Designing a nanobody against a bacterial PH domain-containing protein

The surface we are looking at is part helix and part beta strand, with nonpolar side chains set among charged ones. It belongs to a PH domain-containing protein from Gammaproteobacteria, and the binder that covers it is a nanobody of 118 residues.

Here is the target: MSKNDLENFLNQDREDSQTHVDWLSQRNEWLRHIEAFYDRVLKWLFRYIEQGKIQVSRRNITLTEDNIGSYDTEKLILKRANKEVSLIPIGTVLIGSKGRIDMRSSAGEVKFVLVEKDSTGPSMQNTDASENLANSLEWKWKISTSPPSIQFIELNEESFSDALLEVLNV

And here is the starting nanobody: QVQLQESGGGLVQAGGSLRLSCAASGTSISNLFIGWYRQAPGKEREFVATISSRGSTDYADSVKGRFTISRDNAKNTVYLQMNSLKPEDTAVYYCAVLQMKYDARFYWGQGTQVTVSS

A model of the two together, with the target as the first chain:
Amino acid sequence: MSKNDLENFLNQDREDSQTHVDWLSQRNEWLRHIEAFYDRVLKWLFRYIEQGKIQVSRRNITLTEDNIGSYDTEKLILKRANKEVSLIPIGTVLIGSKGRIDMRSSAGEVKFVLVEKDSTGPSMQNTDASENLANSLEWKWKISTSPPSIQFIELNEESFSDALLEVLNV
Amino acid sequence: QVQLQESGGGLVQAGGSLRLSCAASGTSISNLFIGWYRQAPGKEREFVATISSRGSTDYADSVKGRFTISRDNAKNTVYLQMNSLKPEDTAVYYCAVLQMKYDARFYWGQGTQVTVSS
């Protein structure tokens, strides 16, 4: 086996990473959306954290997705007495959305989805939404209701508070 | 360990304006939530304003439209612009920082006195 044969094998397109400029950009955009979500939640909770009514922490997690690969992000943990709720990024490979964060406790779960601003439910691919069209759209975090009739609810301080109470079974 | 130094307090006539500064050291404020609180004699410390790491703001009802919180990440400094001051705004004003490295923790400045005379 010659040195040229080995070098030719190693120089082949043996990994899609050489065409992954789009995937790295999509990962970075997804991470920015996670930070924006946490920014809103922390602003809504700011006074409660100061008052000691909610304890908040971050914990590193690693996500793995087929095209993006493995990357680090954080989950947010909210604690009050013996109750604990986690906000957990799930990923970006989802029908009808650019990403999902789940809010989970021992008592329940609520899903947050990153969708087009006017979307009210999971039917977005009845048109030919291209990557260029998706890049021009305004994307917002919304609350996804449970099956069988999934609807997207606007995310604001009141709806987040309602979701949190639901997850805590109160 | 975050250290905070408030400045810009003083005596001002009712209807006047004052700008408070909070200089941070020991860490960059670019990823921090920052707030202003105040405490008048004989009263509990109360929330005045907050600015998120991404620049989103919130205000107590009593100061909306008169006070503006802002940040200058390059100077590692947060400001509170106080306009149309009233005697009821007389208090010690405290800068507070929410640090979210692992556990959320609040750090406080020493405070600066604001006195609004009628």
């Amino acid at each position: 086996m010659s040195k040229n044969d080995l070098e030719n094998f190693l120089n082949q397109d043996r990994e899609d990473s050489q065409t992954h400029v789009d995937w790295l950009s999509q990962r970075n955009e997804w991470l920015r959306h996670i930070e924006a979500f946490y920014d809103r939640v922390l602003k809504w909770l700011f006074r409660y954290i100061e008052q000691g009514k909610i304890q908040v922490s971050r914990r590193n997690i690693t996500l793995t997705e087929d095209n993006i690969g493995s990357y680090d992000t954080e989950k947010l943990i909210l604690k009050r007495a013996n109750k604990e709720v986690s906000l957990i990024p799930i990923g970006t490979v989802l029908i009808g959305s650019k990403g999902r964060i789940d809010m989970r406790s021992s008592a329940g779960e609520v899903k947050f989805v990153l969708v087009e601003k006017d979307s009210t439910g999971p039917s977005m691919q009845n048109t030919d939404a291209s990557e260029n069209l998706a890049n021009s759209l305004e994307w917002k975090w919304k609350i996804s209701t449970s099956p069988p009739s999934i609807q997207f609810i606007e995310l604001n301080e009141e709806s987040f508070s309602d979701a949190l109470l639901e997850v805590l079974n109160v | 360990q975050v250290q905070l130094q408030e400045s810009g307090g003083g005596l001002v006539q009712a209807g006047g304006s004052l700008r408070l500064s909070c200089a941070a050291s020991g860490t960059s404020i670019s990823n921090l939530f920052i707030g202003w609180y105040r405490q008048a004699p004989g009263k509990e410390r109360e929330f005045v304003a907050t600015i998120s790491s991404r620049g989103s703001t919130d205000y107590a009802d009593s100061v909306k439209g008169r006070f503006t919180i802002s940040r200058d990440n390059a100077k590692n400094t947060v400001y509170l612009q106080m306009n149309s001051l009233k005697p009821e705004d007389t208090a010690v004003y405290y800068c507070a920082v929410l640090q979210m490295k692992y556990d959320a923790r609040f750090y406080w400045g020493q405070g600066t006195q604001v006195t609004v005379s009628s």

Every structure of the pair is a computed model, and every binding outcome is a prediction drawn from those models, with nothing measured. Numbering runs sequentially along each chain and follows no antibody scheme.

On its helical side, the target presents D39, L42, K43, F46, R47, I49 and E50. The nanobody meets them with its binding loops, CDR1, CDR2 and CDR3, and with part of its framework. CDR3 also lies along the target strand that carries V56, S57 and R58. Each mutant is made from the best design so far, which we call the working design, and is compared with it.

1. We begin with S56G in CDR2, and the mutant ranks far lower. In the starting design, binder S56 forms a hydrogen bond with target K43. Glycine has no side chain to offer, and it also gives the backbone more freedom, which may unsettle the loop. That is only an inference, since the mutant cannot be placed reliably on the target.

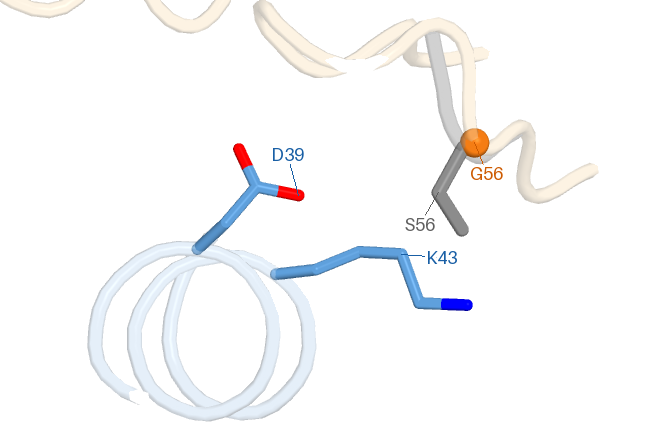
S56G overlaid on the earlier pose near target D39 and K43, with the old side chain in gray, the new in orange and target residues in blue, as in all the close-ups. Only one of the repeated predictions is pictured each time, with dashes for its possible hydrogen bonds; only those that persist from model to model count as bonds in the text.

2. The changes I34V and G35S in CDR1, together with T50Y in CDR2, are predicted to be strongly deleterious. Binder T50 rests against target F46, while binder I34 and G35 only graze that ring. The mutant yields no trustworthy complex. Larger side chains at 35 and 50 might crowd the phenylalanine, but we cannot separate the three changes.

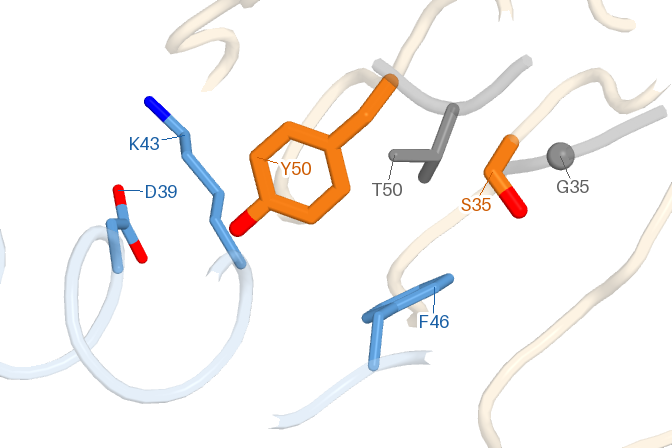
T50Y and G35S, with target D39, K43 and F46.

3. With Y59L in CDR2 and Y102D and D103G in CDR3, predicted affinity falls sharply. Binder Y59 has no steady contact with the target, Y102 pairs its backbone with that of target R58, and D103 brushes target V56 and S57. The mutant's position is uncertain. A backbone bond needs no particular side chain, so the old contacts offer little explanation, although an altered loop shape is possible.

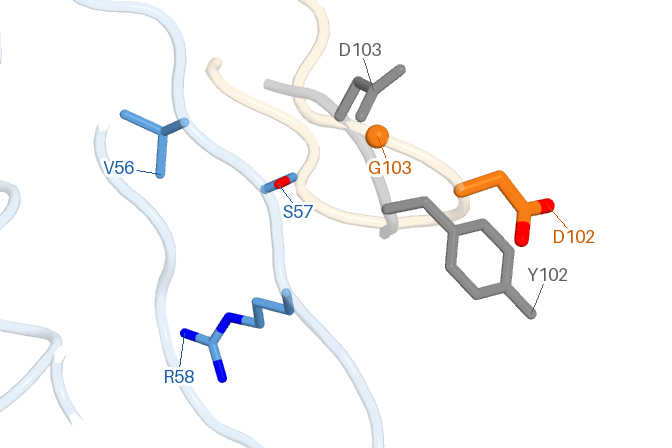
Y102D and D103G beside target V56, S57 and R58.

4. Next come L98A and F106K, both in CDR3, and this pair ranks much worse. The original side chains both lie against target F46 and I49, and binder F106 reaches target E50 too. Alanine shortens one nonpolar side chain, and lysine replaces the other with a flexible, charged one. We have no dependable pose to inspect, but a loss of hydrophobic packing is a reasonable reading.

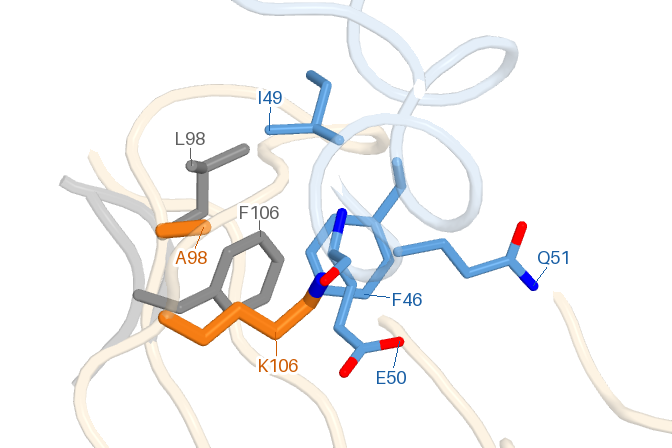
F106K and L98A superimposed on the earlier pose, with target F46, I49, E50 and Q51.

5. The single mutant T50W, in CDR2, is predicted to bind far more weakly. The compact threonine sits against target F46, whereas the tryptophan version finds no convincing fit. An aromatic neighbor for a phenylalanine sounds attractive, but rings need room, and this position probably has too little. The earlier mutant with tyrosine here agrees with that idea.

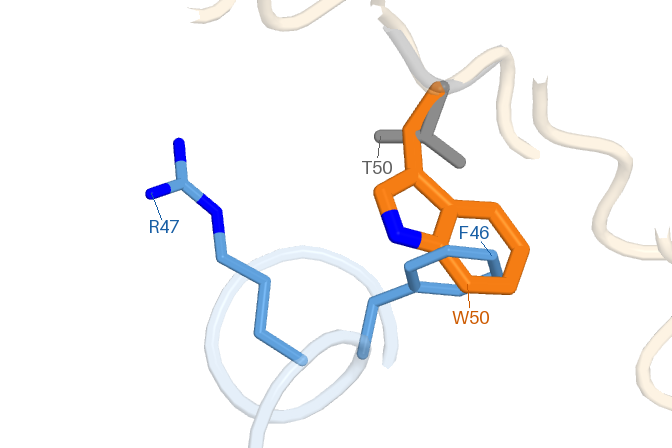
T50W placed on the earlier pose beside target F46 and R47.

6. Now take I34L in CDR1, which ranks far below the working design. Binder I34 makes only glancing contact with target F46, and the leucine mutant has no well-defined placement. The two side chains have the same size and differ only in branching. The contacts do not explain so large a drop.

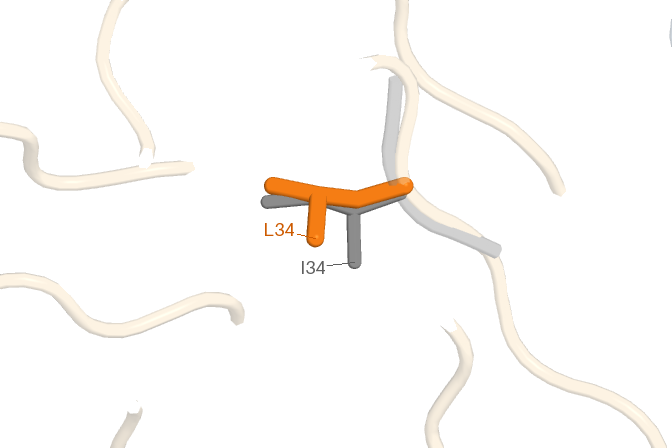
I34L on the earlier pose, with no target residue near enough to draw.

7. Combining S53Y in CDR2 with Y102I and F106Y in CDR3 makes predicted affinity fall steeply. Binder S53 hydrogen bonds to target D39, Y102 bonds to the backbone of target R58, and F106 covers target F46, I49 and E50. No reliable model shows what replaces these contacts. Bulk at 53 or a hydroxyl on the ring at 106 could be costly, though neither is tested alone.

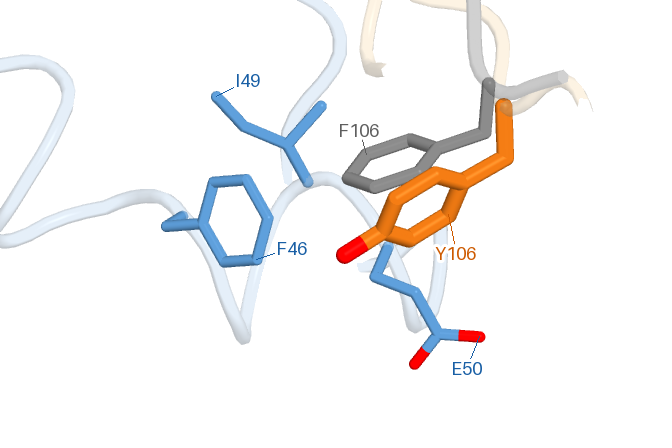
F106Y overlaid on the earlier pose among target F46, I49 and E50.

8. G35V in CDR1 and A104M in CDR3 give a mutant that ranks much lower. Binder G35 lies just within reach of target F46, while A104 both nestles against target V56 and bonds to its backbone. Each change enlarges a very small residue, so crowding is plausible at either site. The new arrangement is too uncertain to tell us more.

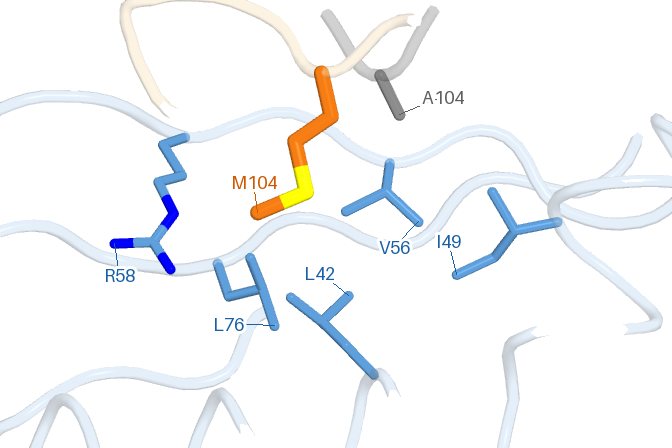
A104M, with target L42, I49, V56, R58 and L76.

9. Here each loop takes one change, F33Q, R54W and F106R, and the set is predicted to be highly deleterious. Binder F33 lies across target D39, L42, K43 and F46, R54 meets target A36 and D39, and F106 also sits on target F46. The mutant cannot be positioned with confidence. Trading both phenyl rings for polar groups probably weakens the nonpolar packing, and the tryptophan may add a cost of its own. The starting sequence is still the working design.

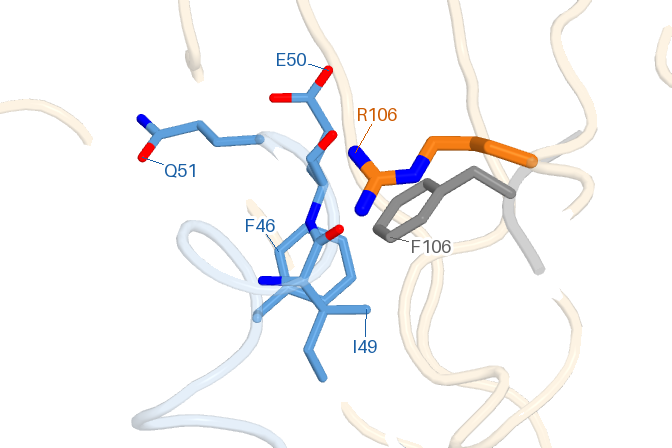
F106R superimposed on the earlier pose near target F46, I49, E50 and Q51.

10. With F33I in CDR1 and R54S in CDR2, the mutant ranks higher. Binder I33 keeps the packing against target L42, K43 and F46, though not D39. Binder R54 leans on target A36 and D39 and bonds to the latter through its backbone, whereas S54 offers D39 a side-chain hydrogen bond. Nearby, binder S52 and S56 now pack against target K43, S56 gives up its hydrogen bond to that lysine, and binder F47 loses contact with target F46. Smaller side chains may let the loops settle better on the helix, but neither change can claim the gain alone. Both enter the working design.

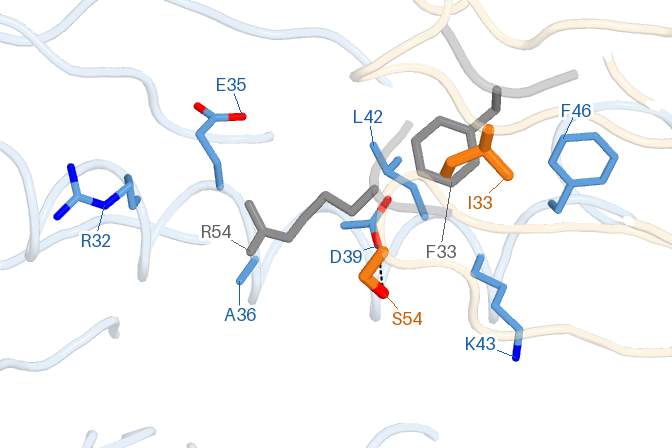
F33I and R54S, with target residues including A36, D39, L42, K43 and F46.

11. The CDR3 pair D103Y and A104G is predicted to be neutral. Binder Y103 rests on target S57, which the aspartate only skims. Binder G104 keeps the backbone bond to target V56 but loses the packing that alanine's methyl group provides, and binder M100 loses touch with target L42. Gains and losses may cancel, and neither change is kept.

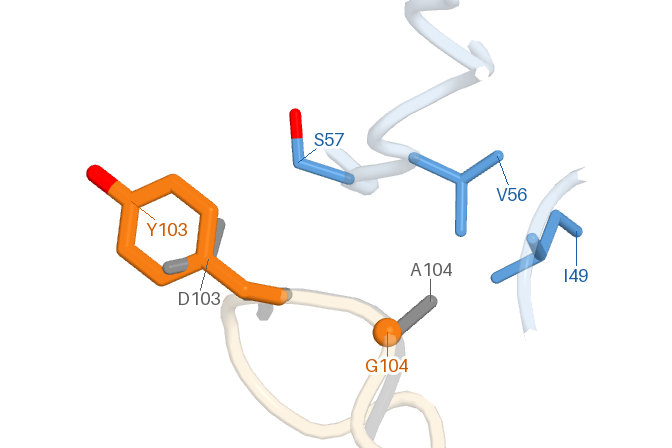
A104G and D103Y next to target I49, V56 and S57.

12. When G35Y in CDR1 joins S52D and S54T in CDR2, the result ranks far worse. Both binder serines hydrogen bond to target D39, S52 also touches target K43, and G35 scarcely reaches target F46. No credible complex emerges for the mutant. An aspartate facing target D39 could repel it, and a tyrosine may not fit where glycine sits, but the cause remains open.

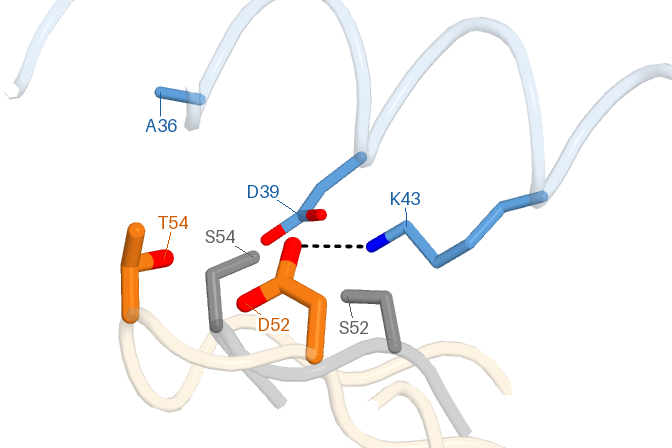
S52D and S54T near target A36, D39 and K43.

13. On its own, F106D in CDR3 brings a large fall in predicted affinity. It removes the ring that covers target F46, I49 and E50, and leaves the binder without a clear pose. This time we can assign the loss to position 106. The likely reason is that aspartate is a poor cover for nonpolar surface and also puts negative charge near target E50.

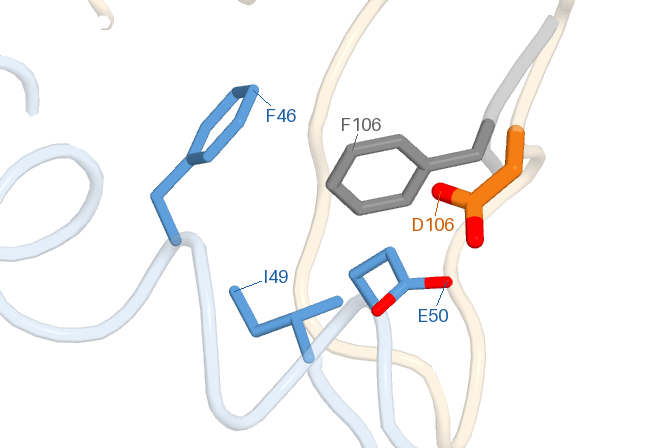
F106D placed on the earlier pose, with target F46, I49 and E50.

14. The change S53A in CDR2 is predicted to be beneficial. Serine bonds to target D39 through its backbone and its hydroxyl, and alanine retains only the backbone interaction. The contacts alone do not explain the gain. Perhaps, with binder S52 and S54 already serving that aspartate, another hydroxyl does not repay the cost of leaving water. We carry A53 forward.

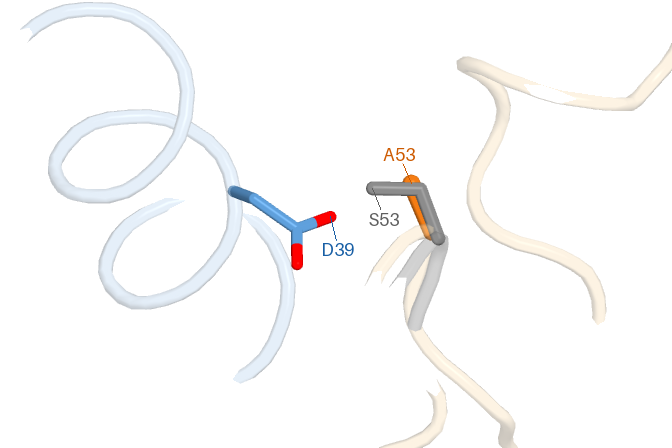
S53A beside target D39.

15. With S56E in CDR2, the mutant ranks about level with the working design. By now binder S56 only brushes target K43, and the longer glutamate reaches target R40 to form a salt bridge. Exposed charge pairs often yield little because water already solvates both partners well, which may be the case here. Serine stays.

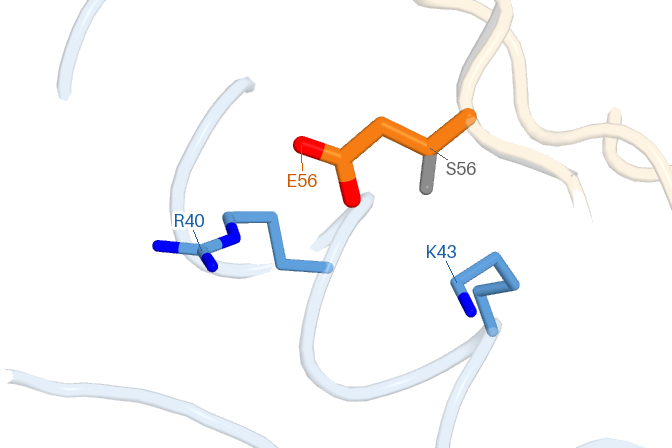
S56E, with target R40 and K43.

16. At the same position, S56D leaves predicted affinity essentially unchanged. The shorter acid makes only marginal contact with target R40 and K43 and forms no salt bridge. Serine, glutamate and aspartate thus fare alike here despite their different contacts, and the working design remains as it is.

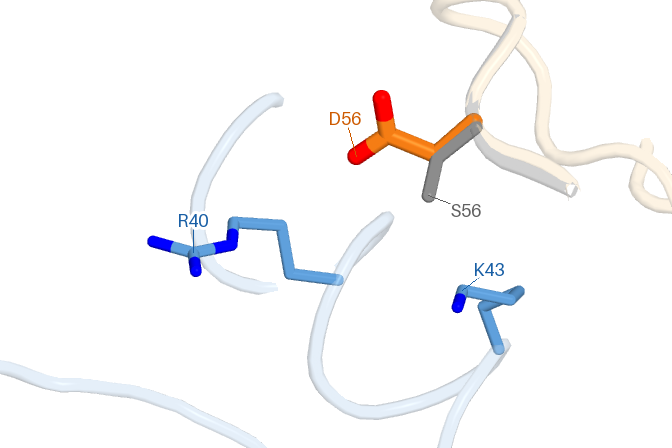
S56D, with target R40 and K43.

17. A mutant carrying I34F in CDR1, S56E in CDR2 and M100V in CDR3 is predicted to bind more tightly. Binder F34, like the isoleucine, hardly meets target F46, while E56 lies against target R40 and forms the salt bridge. Binder V100 gives up methionine's contact with target V56, keeps those with L42, S57 and R58, and adds a backbone hydrogen bond to R58. Target R59 also joins in, through a backbone hydrogen bond with binder Y102 and a salt bridge with binder D103. Valine favors an extended backbone and may help CDR3 align with the strand. Since S56E alone is neutral, the other changes probably matter, but neither is isolated. All three pass into the working design.

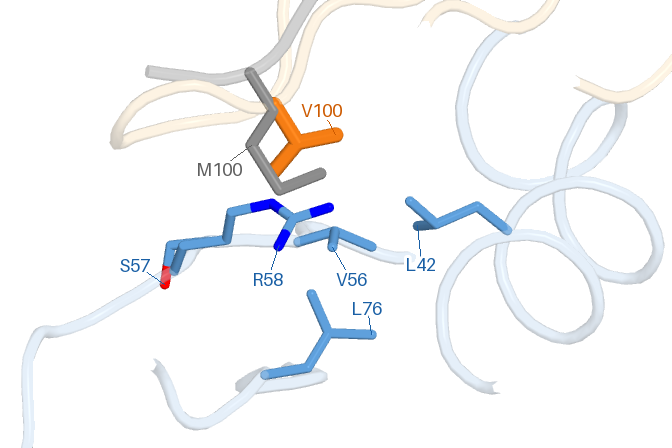
M100V among target L42, V56, S57, R58 and L76.

18. Making V100P and F106S together in CDR3 produces a mutant that ranks far lower. Binder P100 holds on to target L42 and the backbone bond with target R58, but no longer packs against S57 or R58. Binder S106 touches target E50 and leaves F46 and I49. In the framework, Y37 loses target F46 and R45 loses its salt bridge to target E50. New contacts appear, from binder E56 and D58 to target K43 and from binder L98 to target L42, but apparently do not compensate. Uncovering the nonpolar patch is a likely cost, though proline may contribute. Neither change is adopted.

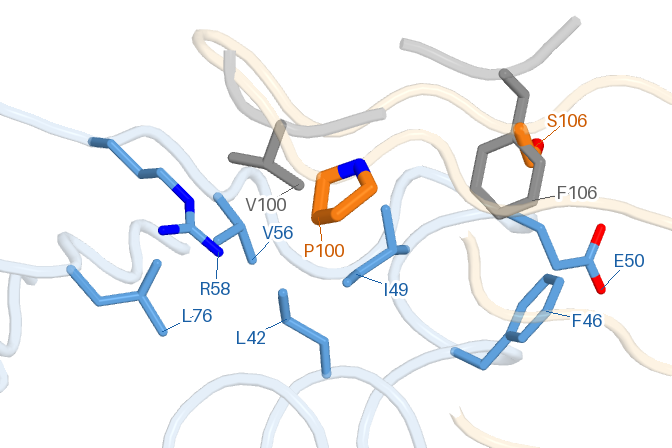
V100P and F106S, with target residues including L42, F46, I49, E50 and R58.

The best design overall is therefore mutant 17, which carries F33I, I34F, S53A, R54S, S56E and M100V. It ranks far higher than the starting nanobody, and its interface is modeled with confidence.

Its sequence is: QVQLQESGGGLVQAGGSLRLSCAASGTSISNLIFGWYRQAPGKEREFVATISASGETDYADSVKGRFTISRDNAKNTVYLQMNSLKPEDTAVYYCAVLQVKYDARFYWGQGTQVTVSS

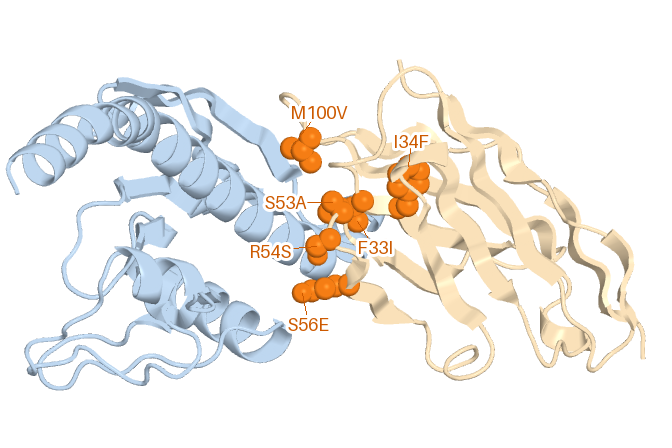
The whole final complex, with the target in pale blue, the binder in pale orange and side chains that differ from the start as orange spheres.

So what does this target want from a binder? The predictions favor nonpolar cover over target L42, F46 and I49, supplied by binder I33, L98 and F106, with Y37 and a compact T50 alongside. Phenylalanine is the preferred residue at 106: every mutant that replaces it ranks far lower, although only aspartate is tested alone. At the edge of this patch, framework R45 pairs with target E50 and W108 rests against it.

Around target D39, the models favor small CDR2 residues, with serines at 52 and 54 for hydrogen bonding and alanine at 53 bonding through its backbone. Binder position 56 accepts serine or an acid, and its salt bridge to target R40 brings no predicted gain alone. Along the target strand from V56 to R59, the favored CDR3 makes backbone bonds through V100, Y102 and A104, while D103 pairs with target R59.

The predictions argue against tryptophan at binder position 50, glycine at 56 and, for unexplained reasons, leucine at 34. With less certainty, because the changes come in groups, they also discourage enlarging G35, making position 33 polar, or placing an acid at 52 opposite target D39. What they favor overall is a covered hydrophobic patch, small side chains around the aspartate and a loop that follows the strand.